The binder covers an exposed strand of a BON domain-containing protein from Microvirga, along with the loops at either end and nearby parts of the sheet. Small and hydrophobic side chains line this strand, and charged ones lie around it.

The target sequence is MPDLHVLTSNQQPMDQDNNIVLTEVVRPGRGMEYTVTVSIDGTAIAVSGPFLTLDDAVDQANDQAKHYALDPIYFRREQA

The starting design, a 75-residue minibinder, is QNFSGFSEEELIQFLEDAKEKGNFVFESFSEEDFELLLKVVEELAEEDPDFEFFVEQVKKVLEMAKRKKERRENQ

Computed backbone of the complex, before any changes:
Amino acid sequence: MPDLHVLTSNQQPMDQDNNIVLTEVVRPGRGMEYTVTVSIDGTAIAVSGPFLTLDDAVDQANDQAKHYALDPIYFRREQA
Amino acid sequence: QNFSGFSEEELIQFLEDAKEKGNFVFESFSEEDFELLLKVVEELAEEDPDFEFFVEQVKKVLEMAKRKKERRENQ
């Protein structure tokens, strides 16, 4: 299990232009959905999801991080 | 036109493929391509709610591109 670096509300990835962020979206009454977003040169270039489990999103994030040579994987929680 | 190569029909196919795979990649898209993509995906989402996720993601990508452009122009 890779270590996820949690972003608090005021934190940004260390490299703001090149990063991978796993986002948890909390939807009242529907549960949680997860999205993986890869940014290169300040532009989102790949988006995966929605995943219904954290484990599936982590698997995708690991594959994407390896493919794009990004480290660490960040985690952010959002309210829908 | 030299930097925009996607028709609406090509974008519809792109979105249908992305929906099936749950993953979409924009490495060759210009800002104009994203604006057209947003229009197309909003129209698809009116009939098929499975595209609502993609509407949200395209909007976020455009917002990121605009903020990056503003940052570089102001610095």

All structures and binding effects described here come from computational prediction, not from laboratory tests.

The binder's first strand pairs with the target's, making backbone hydrogen bonds from G22, F24 and F26 to target G49, V47 and I45, respectively. Its third helix lies alongside, with F53, Q57, V61 and M64 against the target and E56, K60 and R71 forming salt bridges. Each candidate is built on, and compared with, the best design so far, called the parent.

The first candidate combines F24Y and M64F. Binder F24 pairs with and rests against target V47, while binder M64 touches target A44. Together, the replacements yield a looser predicted binder, and the parent stays. No reliable bound arrangement emerges, so the new contacts are unknown. Either the added hydroxyl or the rigid ring at 64 could be hard to accommodate.

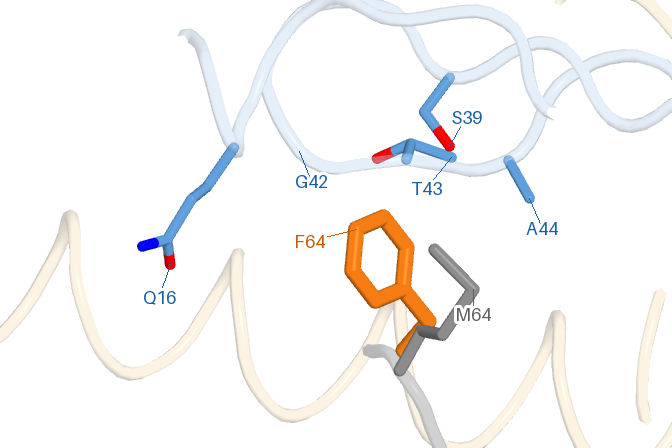
Binder M64F near target S39, G42, T43 and A44, with the old side chain gray, the new one orange and target residues blue. These views use one predicted model apiece and draw its polar contacts as dashes; the text counts only contacts that most of the models share.

F53W changes a helix residue that lies against target T35, V47, G49 and P50. This variant is predicted to gain affinity and becomes the parent. Tryptophan keeps those contacts, reaches target S48 and hydrogen bonds to T35. Its larger ring probably covers the patch more fully while offering an NH that phenylalanine lacks. Nearby, binder N23 now presses against S48, and binder E56 sits close to the like-charged target E33.

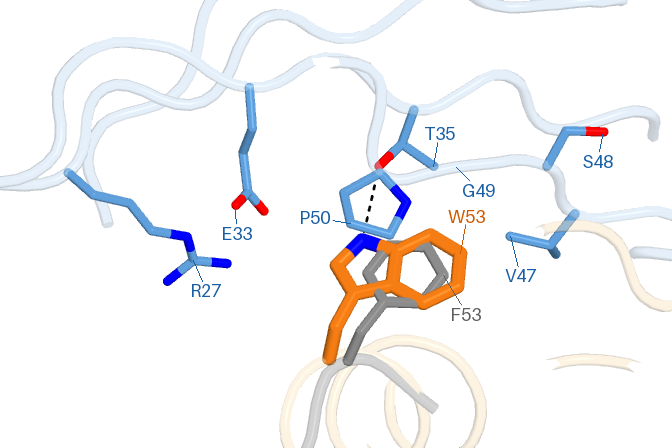
Binder F53W with target T35, V47, S48, G49 and P50.

E56L replaces that glutamate, which forms a salt bridge with target R27. The modelled association seems to hold, and the parent is kept. Leucine makes no lasting contact with the target. Losing the attraction to R27 may be offset by removing the repulsion from E33.

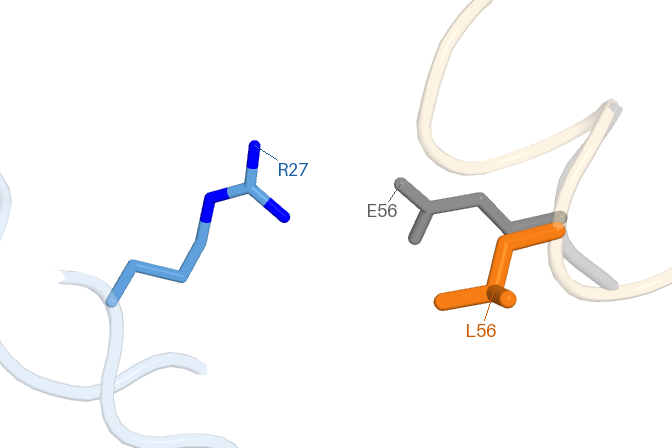
Binder E56L beside target R27.

N23I alters a binder strand residue that touches and hydrogen bonds to target S48. It yields a tighter predicted binder and is carried forward. Isoleucine stays against S48 without the hydrogen bond. Side chains that branch at the beta carbon favor strands, so it may steady the pairing while burying more nonpolar surface.

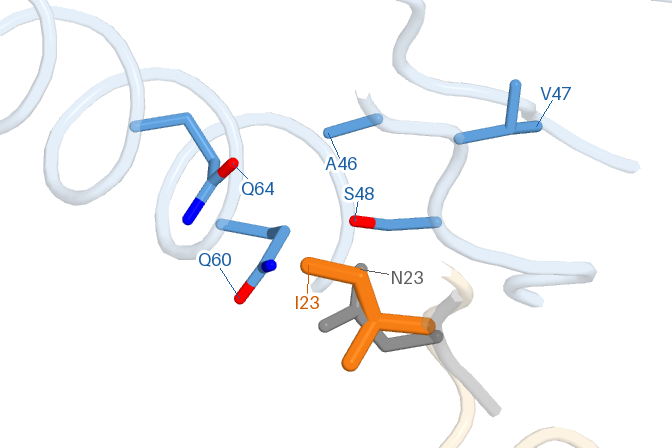
Binder N23I with target A46, V47, S48, Q60 and Q64.

S4A changes a binder loop residue with no persistent target contact. The variant is expected to keep the parent's affinity and is not adopted. Alanine also stays clear of the target, consistent with the lack of effect.

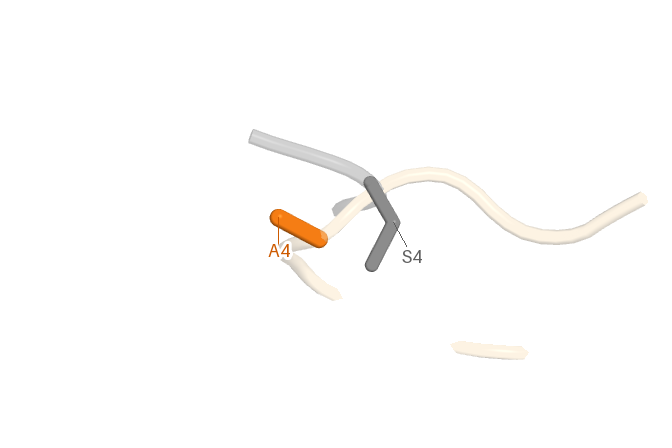
Binder S4A, with no target residue close enough to draw.

M64Q replaces the helix methionine resting on target A44. The predicted association seems unchanged, so methionine stays. Glutamine hydrogen bonds to target S39 and the A44 backbone and lies against G42 and T43, while binder F26 picks up contact with target V47. Polar groups must shed water to form such bonds, which may explain why they bring no net gain.

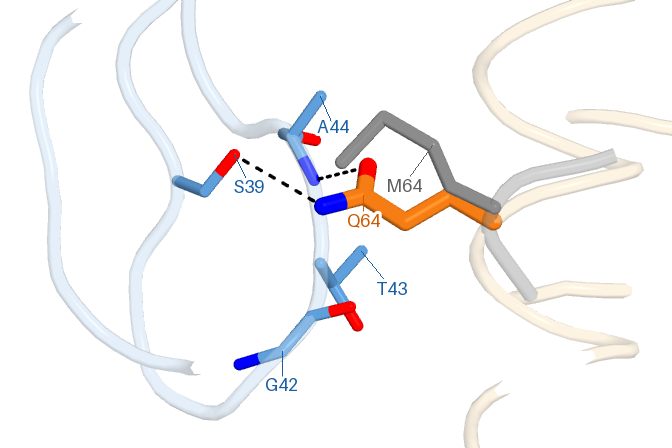
Binder M64Q with target S39, G42, T43 and A44.

G22H adds a side chain to the binder loop residue whose backbone bonds to target G49. It yields a binder predicted to be equivalent to the parent and is set aside. The backbone bond survives, and binder F26 again gains contact with target V47. Histidine adds no target contact of its own, suggesting that this position works mainly through its backbone.

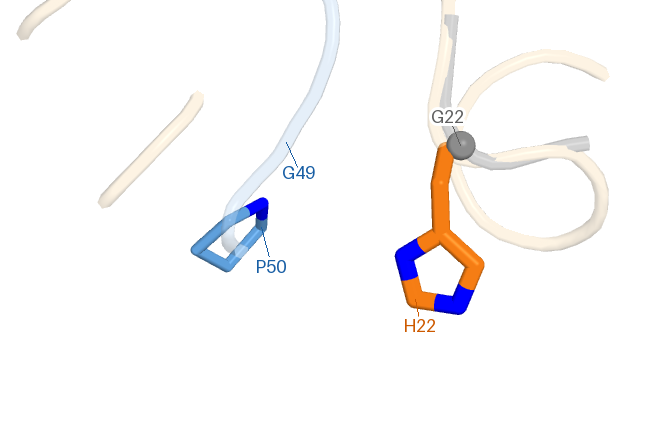
Binder G22H near target G49 and P50.

The next candidate pairs W53L with E56D. Binder W53 covers the patch from target T35 to P50 described above, and E56 sits between target R27 and E33. The variant is predicted to lose a great deal of affinity and is dropped. The model cannot place it with confidence. Leucine lacks the broad ring and its hydrogen bond donor, and aspartate has a shorter reach. Since E56L was tolerated, losing tryptophan is the likelier cause, though the effects are not separated.

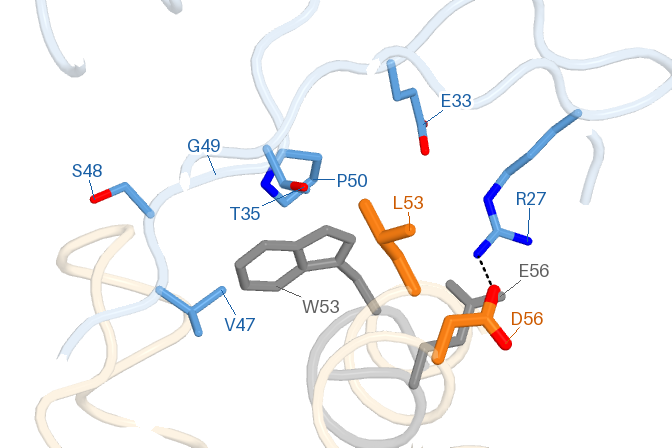
Binder W53L and E56D with target R27, E33, T35, V47 and P50.

F24P and E27A come together. Binder F24 pairs with target V47, and binder E27, in the loop after the strand, touches target I45 and hydrogen bonds to target Y68. The modelled association seems to deteriorate sharply, and the parent stands. Again there is no dependable picture of the complex. Proline has no backbone NH and distorts strands, so it plausibly disrupts the pairing, although losing E27 could contribute.

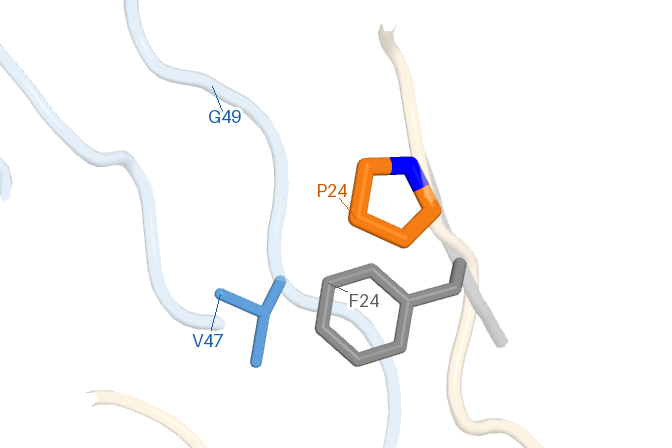
Binder F24P near target V47 and G49.

G5R and K69N change a loop residue and a third-helix residue of the binder, neither in steady contact with the target. The pair yields a tighter predicted binder, which becomes the parent. Neither new side chain engages the target, and binder E27 loses its contacts with target I45 and Y68. The contacts do not explain the gain, and neither replacement can be credited alone.

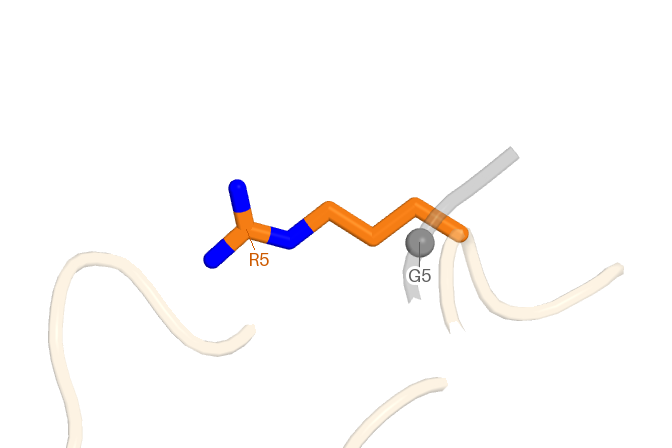
Binder G5R, with no target residue within drawing range.

M64W and R71S both fall in the third helix. In this parent, M64 rests on target T43 and A44, and R71 forms a salt bridge with target D17. The variant is expected to lose much of its affinity and is discarded. Tryptophan lies against G42 and T43 but leaves A44, serine makes no stable contact, and binder K68 loses its hydrogen bond to the target D41 backbone. The bulky ring may displace this end of the helix, the missing salt bridge may release it, or both.

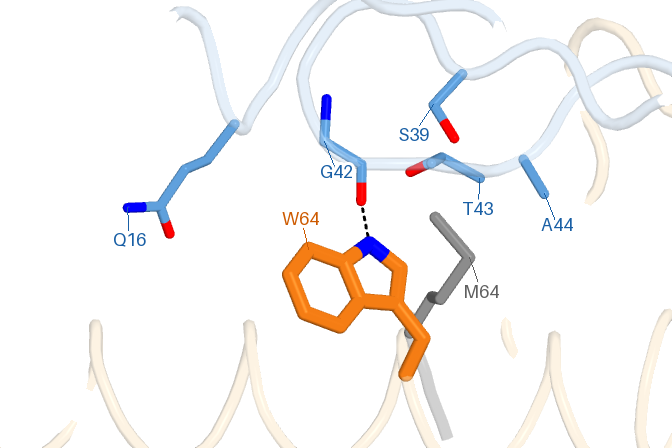
Binder M64W with target Q16, S39, G42, T43 and A44.

F24R is combined with A65S. Binder F24 lies on target V47, while binder A65, in the helix, only grazes target T43. The predicted association seems to weaken greatly, and neither replacement is kept. Arginine merely brushes V47 and S48, without the backbone bond to V47, and serine has no regular contact. A charged group probably suits this hydrophobic site poorly, though A65S may share responsibility.

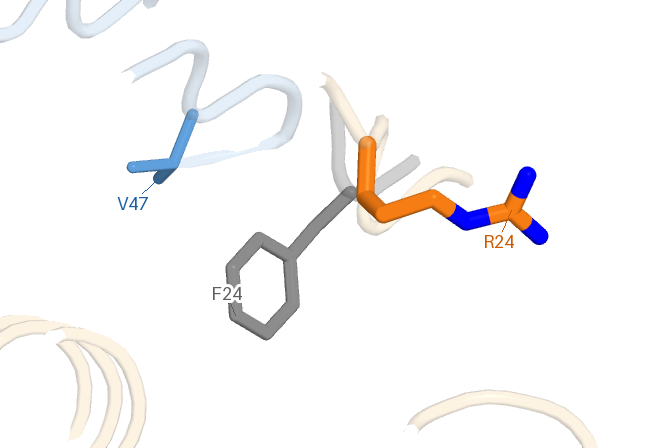
Binder F24R beside target V47.

I23S shrinks the binder strand residue that rests against target S48. It yields a looser predicted binder, so isoleucine remains. Serine still touches S48, but offers less nonpolar surface and a weaker preference for strands. Isoleucine has now outperformed both asparagine and serine, supporting the idea that these properties matter here.

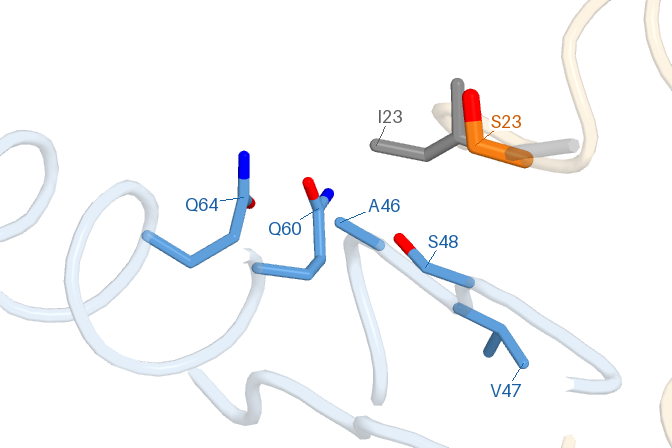
Binder I23S with target A46, V47, S48, Q60 and Q64.

F26L arrives with A65V. Binder F26 pairs with and lies against target I45, and binder A65 lightly touches target T43. The variant is predicted to keep the parent's affinity and is not taken forward. Leucine preserves both interactions with I45, and valine still only skims T43. An aromatic ring therefore appears unnecessary at 26, at least in this combination.

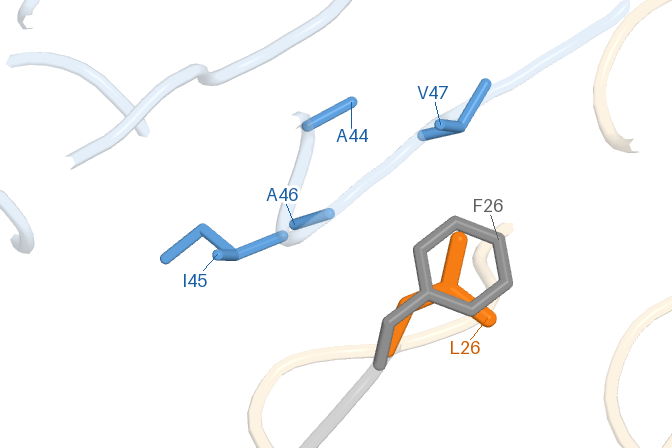
Binder F26L with target A44, I45, A46 and V47.

V25Y and K68D alter the strand and the helix. Binder V25 has only slight contact with target I45, while binder K68 bonds to the target D41 backbone and lies along D41, G42 and T43. The modelled association seems to hold, leaving the parent in place. Tyrosine settles against target A46, and aspartate keeps contact with G42 and T43. Binder R72 takes over the bond to D41, so the new contacts may compensate for those lost.

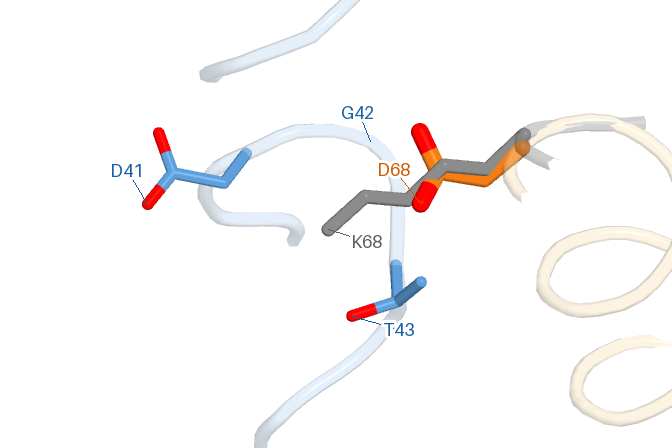
Binder K68D with target D41, G42 and T43.

G22H returns, now with F24M. The backbones of binder G22 and F24 bond to target G49 and V47, and the F24 ring rests on V47. The pair yields a much tighter predicted binder and becomes the parent. Both backbone bonds persist, and methionine also lies on V47, so the contacts alone do not account for the gain. A flexible hydrophobic chain may fit more closely than a rigid ring. G22H alone was neutral on an earlier parent, which points toward methionine, but F24M is never tested alone and the two may cooperate.

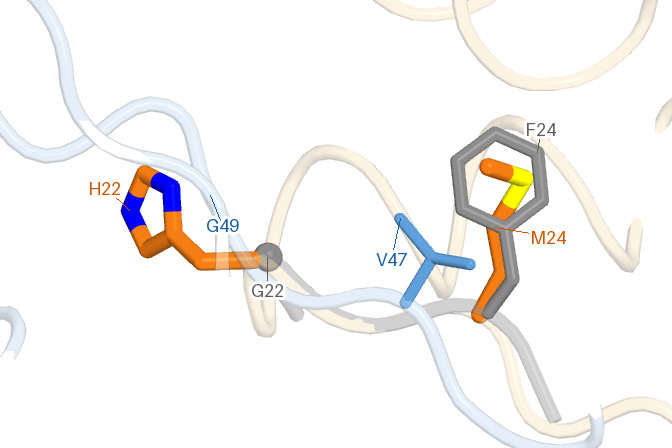
Binder F24M and G22H with target V47 and G49.

V25I slightly enlarges a binder strand residue that skims target I45 and A46. The variant is expected to match the parent's affinity, so valine stays. Isoleucine touches the same residues just as lightly, and binder F26 gains contact with target V47. The extra carbon apparently finds little to fill.

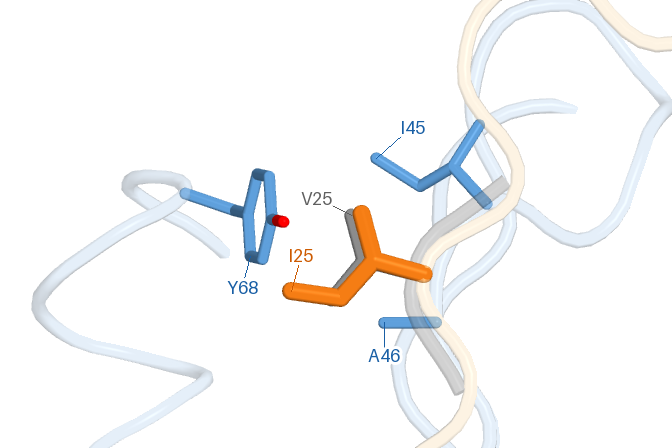
Binder V25I with target I45, A46 and Y68.

The best design overall carries G5R, G22H, N23I, F24M, F53W and K69N. It is predicted to bind far better than the starting design, with a confidently modelled interface.

Its sequence is QNFSRFSEEELIQFLEDAKEKHIMVFESFSEEDFELLLKVVEELAEEDPDFEWFVEQVKKVLEMAKRKNERRENQ

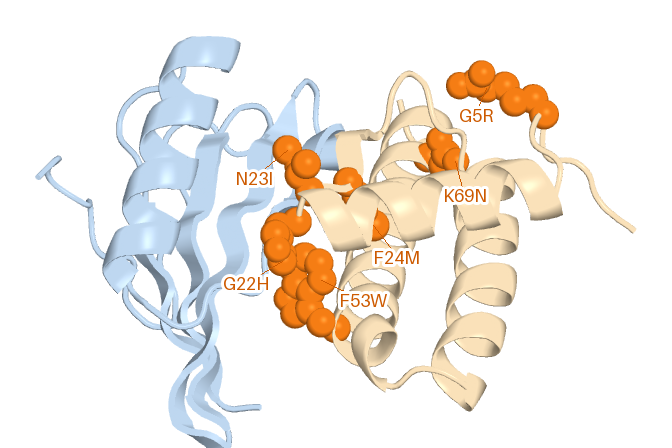
The final complex, with the target pale blue, the binder pale orange and side chains that differ from the start shown as orange spheres.

Against this target, the predictions favor a binder whose backbone at 22, 24 and 26 pairs with target G49, V47 and I45. They favor hydrophobic side chains along that strand: isoleucine at 23 against target S48, methionine at 24 against V47, with histidine at 22 alongside, and phenylalanine or leucine at 26 against I45. On the helix, they favor tryptophan at 53, whose broad ring covers target V47 through P50 and hydrogen bonds to T35. Binder Q57 and V61 continue the packing over target V47 and A44, though neither is varied, and a flexible methionine or glutamine suits 64.

Around this core, the best design keeps salt bridges from binder E56, K60, K68 and R71 to target R27, E78, D41 and D17, respectively, although those at 56 and 68 appear replaceable. The predictions argue against a small polar residue at 23. More tentatively, because these changes come in pairs, they disfavor proline, arginine or tyrosine at 24, leucine at 53, aromatic bulk at 64 and loss of the arginine at 71.